Student: The target is an iron-sulfur cluster assembly protein from Caulobacteraceae: MVDRTAVLAALEAVIDPKSGKPLFEAGLVQGLVVAGDRAGFVIEVPAGETGLYAPVRDAAEAGLAGITGMGRVPGVLAGGGGSGRPT

The starting design is a 75-residue minibinder: SNISREALEFLKSPEMLDVLLKAEGGLSADDYTLTRVTIDRDPDTGDYVLEFEFVDKKGNKKTITVWVKPKDLED

Predicted complex (target, then binder):
């Protein structure tokens, strides 16, 4: 079983470039799934800022991948800022 | 297509859908049904761009767009 405390600690090491705060404190990681040896997380980003946050996603994935017992860890960016889709 | 069935199923799992809906403003998976997933590519980053379309019990539609790294979705 993957240690949830280790998952949270890894996410705290990742900094939101806009606020300078840990990603979790910035409120950008609302969703964390830990199921057996799999984990997935969602980083909420404003539409159009996926380029800014792609490296942040990479860092978070790398941190989680080092946790004992961890398998595949899809980190995803989601348009959770309430922005509509472009036409 | 080189898309891993296991990876796509994980992204469509009840646990992940709940996380996606919660991230979109605290929405509950109990109130929404996933009706469509559209997969495309972002030409700038090479990410897959998934559009998850949900319908609530009143028939209102909600779309959540998700960017996924190829290594997280491909075999």

Where do they meet?

Tutor: The binder covers target strands carrying V33, V42 and V76, neighboring loops, and a helix bearing R57, D58 and E61. All structures and changes in binding here are predictions, not measurements. The starting design is our first template, the best design so far, against which each variant is judged.

Student: What do L20I in the binder's second helix and T65R in its third strand do?

Tutor: They are predicted to be tolerated, and the template stays. Isoleucine only grazes target V42, which leucine packs against. R65 keeps threonine's backbone hydrogen bond to target G79, which needs no particular side chain.

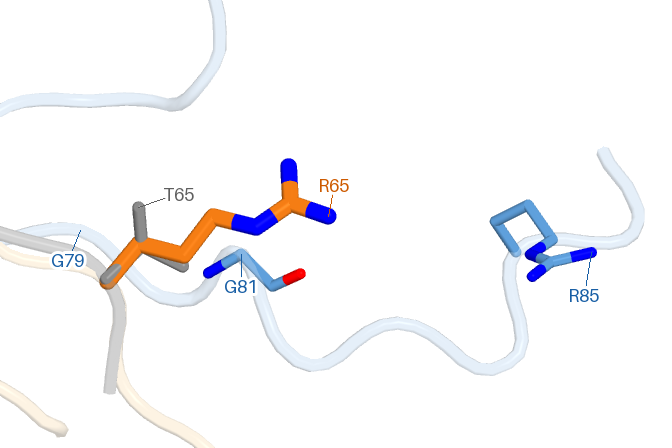
T65R near target G79, with the old side chain gray, the new one orange and target residues blue. Each close-up shows one of several predicted models, with close polar atoms joined by dashes; the text follows the consensus of the predictions, so the two can differ.

Student: And the loop edits K69E, K71R and D72L?

Tutor: Predicted affinity decreases. E69 replaces salt bridges to target D58 and E61 with like-charge repulsion, and R71 loses the bridge to E61. Those losses probably outweigh L72's new packing on target E61 and V73.

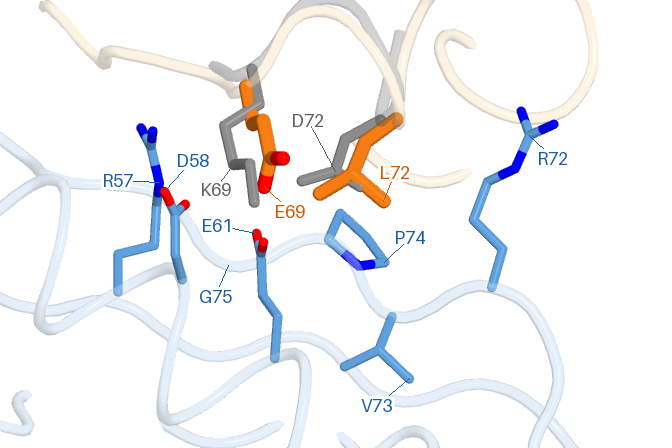
D72L and K69E near target D58, E61 and V73.

Student: What about K69Y and D72F, with E24N in the second helix?

Tutor: Predicted affinity decreases sharply. No reliable bound arrangement emerges, so new contacts cannot be read. Losing K69's salt bridges may contribute.

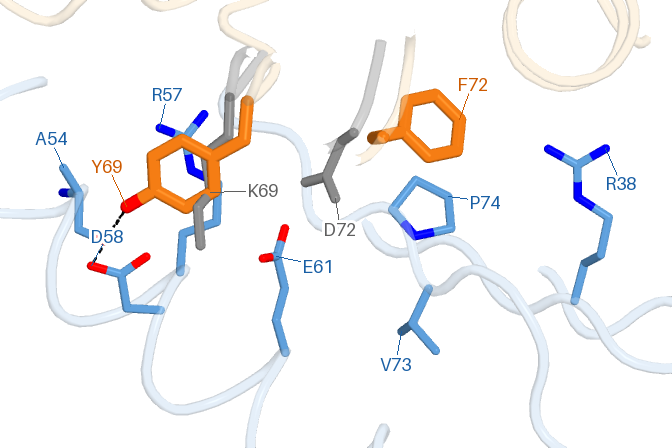
D72F and K69Y near target D58, E61 and P74.

Student: Suppose we combine V19A in the second helix with T65R and W67A in the third strand.

Tutor: Predicted affinity increases, making this the template. A19 still packs against target G31 and V42. A67 gives up tryptophan's packing on target T50 and L77 but keeps the backbone hydrogen bonds to R57 and L77. R65 loses its bond to target G79, while binder V66 gains contact with target A78.

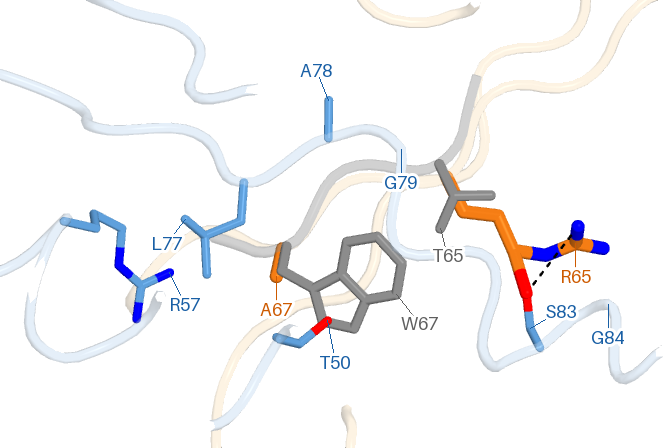
W67A and T65R near target T50, L77 and G79.

Student: What if R65T and A67W restore the strand?

Tutor: Predicted affinity is about unchanged, and the template stays, although the tryptophan packing and the bond to target G79 return. Only V19A now differs from the start, so it probably supplies the earlier gain. Perhaps alanine lets the helix settle more comfortably.

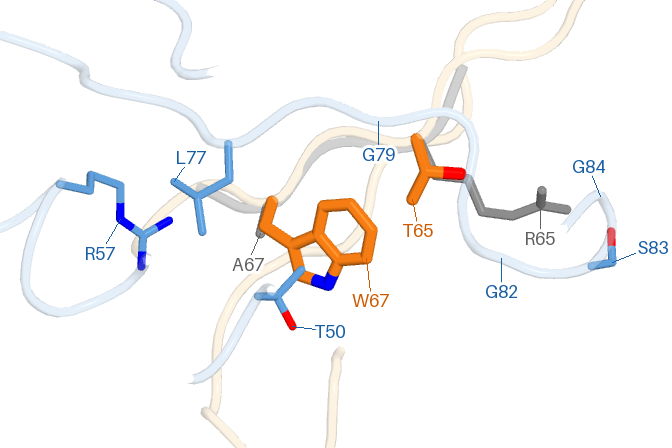
A67W and R65T near target T50, L77 and G79.

Student: How about A19N and A23Q in that helix, plus E74Q near the binder's end?

Tutor: The combination is predicted to be damaging. N19 loses target V42, although Q23 reaches target A78 and Q74 gains a backbone hydrogen bond to target R72. Larger polar groups may fit poorly beneath this helix, but no edit is isolated.

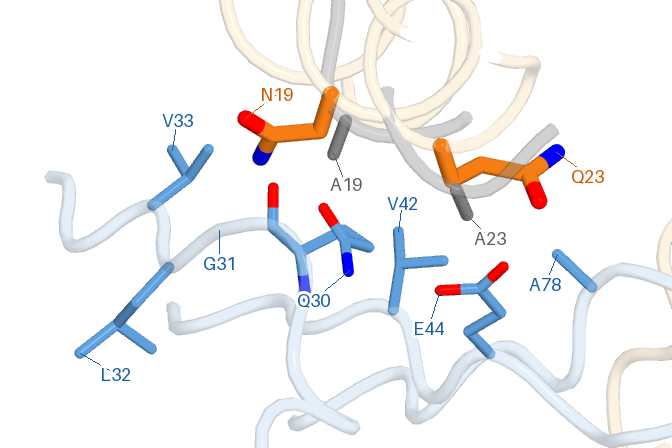
A19N and A23Q near target Q30, V42 and A78.

Student: And R65D, with L73M in the terminal loop?

Tutor: Predicted affinity decreases. D65 regains the backbone bond to target G79, but M73 loses leucine's faint touch on target R72, and binder V66 leaves target A78. These small shifts offer no clear explanation.

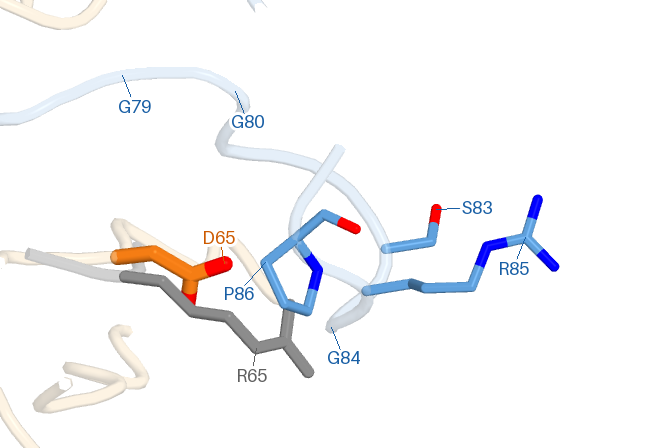
R65D near target G79 and R85.

Student: What happens with V66F and V68I in the third strand?

Tutor: Both together are predicted to be tolerated, leaving the template in place. F66 covers target V76 and A78 as valine does. I68 packs more firmly on V76, while binder L11 loses target P74. Extra bulk brings no apparent net benefit.

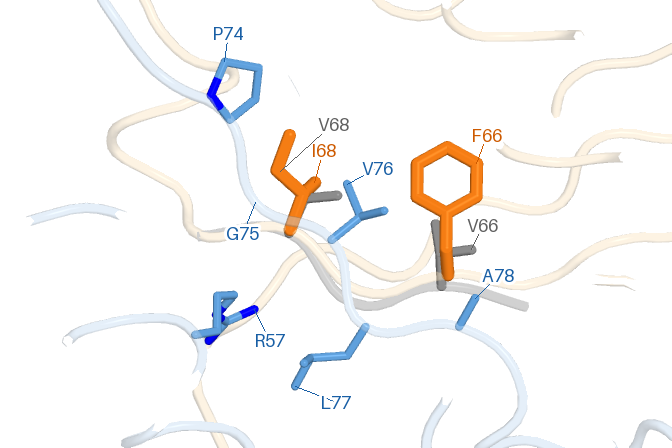
V66F and V68I near target V76 and A78.

Student: And V66A with L73F?

Tutor: Predicted affinity holds steady, as does the template. A66 only brushes target V76, but binder V68 now packs there, perhaps compensating. F73, like leucine, scarcely reaches target R72.

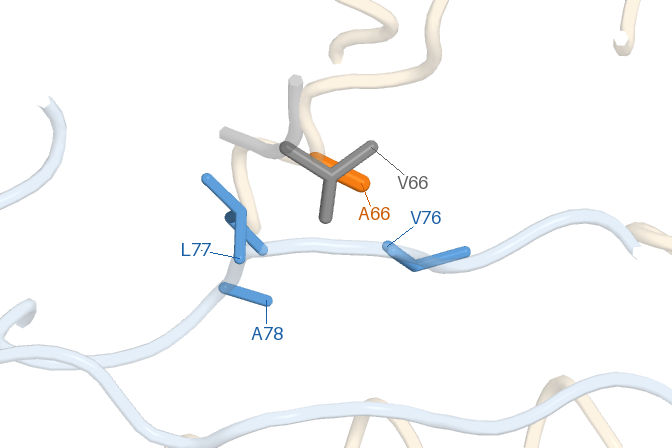
V66A near target V76, L77 and A78.

Student: What of the loop edits S13M and K69R?

Tutor: They are predicted to be advantageous and enter the template. M13 packs on target V33, where serine has no stable contact. R69 keeps the salt bridge to target D58, loses the one to E61, and lies against the similarly charged R57. The added hydrophobic contact is a plausible cause, though either edit could matter.

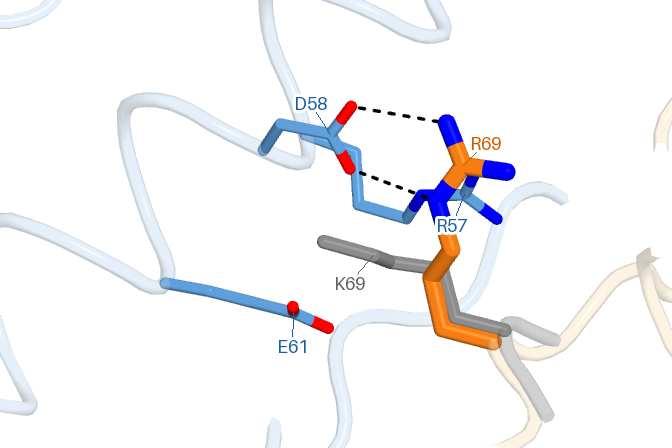
K69R near target R57, D58 and E61.

Student: Suppose R69K accompanies M16F in the second helix.

Tutor: Predicted affinity decreases, even though K69 recovers the bridge to target E61. F16 keeps target V33 but trades G40 for V42 and V76. Flexible methionine may fit this surface better than a rigid ring, or arginine may be preferable at binder position 69.

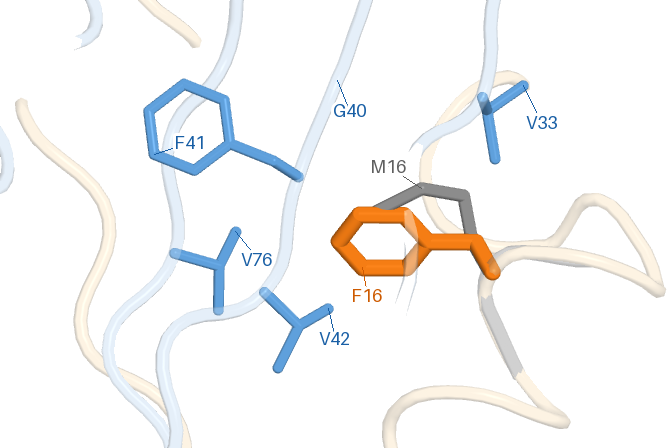
M16F near target V33, G40, V42 and V76.

Student: What about F10A in the first helix, D47E in the second strand, and R69H?

Tutor: That is predicted to be severely damaging. F10 lies across target V33, R38, A39, G40 and P74, and alanine holds none of them. H69 also loses the bridge to target D58, while E47 keeps the one to R57. Lost packing and charge pairing probably both count.

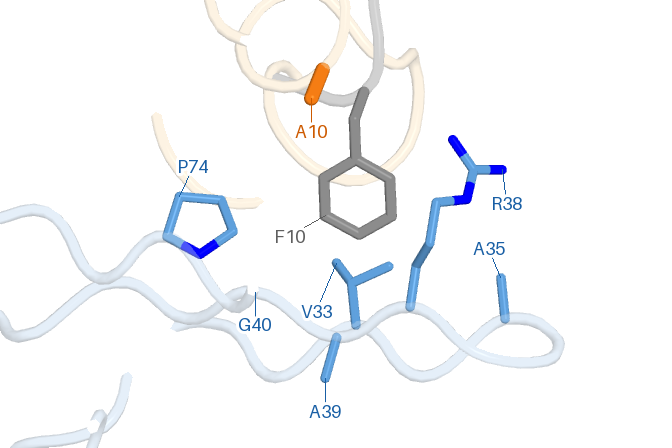
F10A near target V33, R38, G40 and P74.

Student: And F10D, with K62L in the third strand?

Tutor: Predicted affinity decreases. D10 forms a salt bridge with target R38 but abandons the rest of phenylalanine's patch. Binder position 62 makes no stable target contact either way, suggesting that a charge pair cannot replace the ring's broad packing.

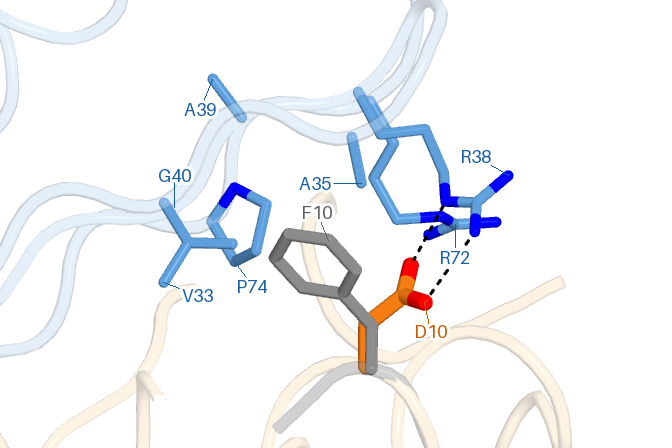
F10D near target V33, R38 and P74.

Student: How do R65H and A67W fare?

Tutor: They are predicted to be tolerated, with no change of template. Histidine, like arginine, only skims the target around G79. Tryptophan again packs on target T50 and L77 without net gain, suggesting that the backbone bonds matter more here.

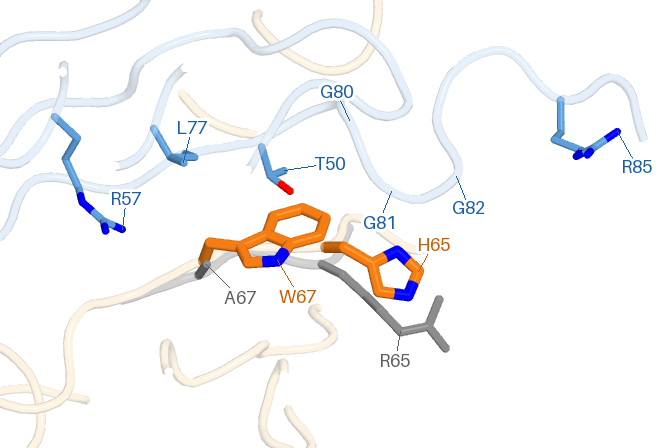
A67W and R65H near target T50, L77 and G80.

Student: What about D72R and E74W in the terminal loop?

Tutor: Predicted affinity decreases steeply. The new arginine loses aspartate's packing on target P74, W74 loses the backbone hydrogen bond to target R72, and binder K71 loses target E61. Although repulsion between binder D72 and target E61 disappears, the loop seems to come loose.

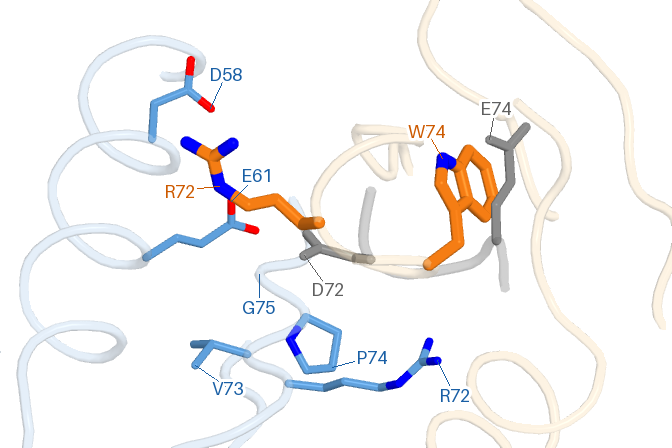
D72R and E74W near target E61, R72 and P74.

Student: And I64V with V66A, both in the third strand?

Tutor: Predicted affinity increases, and this becomes the template. V64 newly grazes target A78, while A66 gives up firm packing. Binder A23 now packs on target A78, and binder V68 on target V76. Smaller side chains may let neighbors approach, but V66A shows no gain alongside L73F, so I64V or the pairing may be responsible.

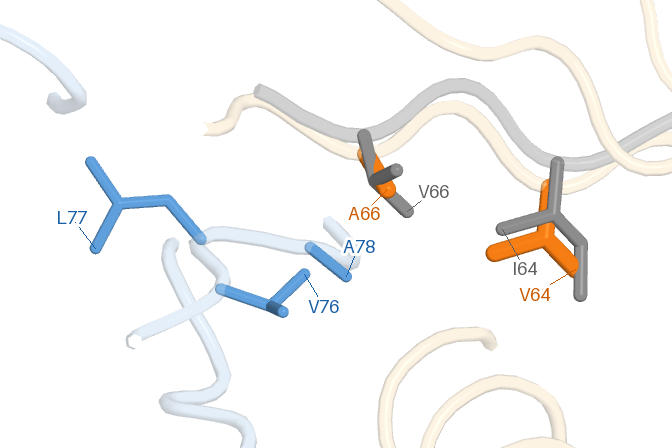
V66A and I64V near target V76, L77 and A78.

Student: Which design is best overall?

Tutor: That last template, with predicted affinity far above the start and a confidently modelled interface. It carries S13M, V19A, I64V, T65R, V66A, W67A and K69R: SNISREALEFLKMPEMLDALLKAEGGLSADDYTLTRVTIDRDPDTGDYVLEFEFVDKKGNKKTVRAAVRPKDLED

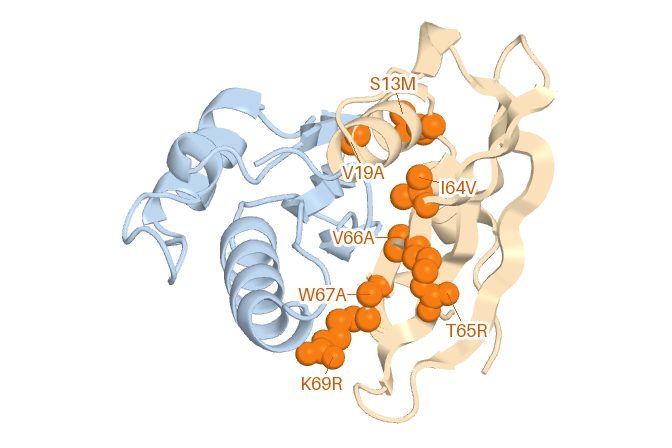
The final complex, target pale blue and binder pale orange, with side chains that differ from the start as orange spheres.

Student: So what does this target want from a binder?

Tutor: The predictions favor hydrophobic cover for its strands: binder F10 across target V33 to P74, flexible M16 over target V33 and G40, and small A19 against target V42. Methionine at binder position 13 may help, though its contact does not persist in the final model.

The binder's third strand pairs with target L77 through the backbone at position 67, where alanine suffices, and small residues at 64 and 66 appear to work well together. The charged edge favors binder D47 opposite target R57, and positive residues at binder positions 69 and 71 facing target D58 and E61.

Although the evidence comes from combined edits, the predictions argue against removing the binder's ring at 10, placing a larger polar residue at 19, giving up the positive charge at 69, or replacing D72 and E74 with bulky side chains.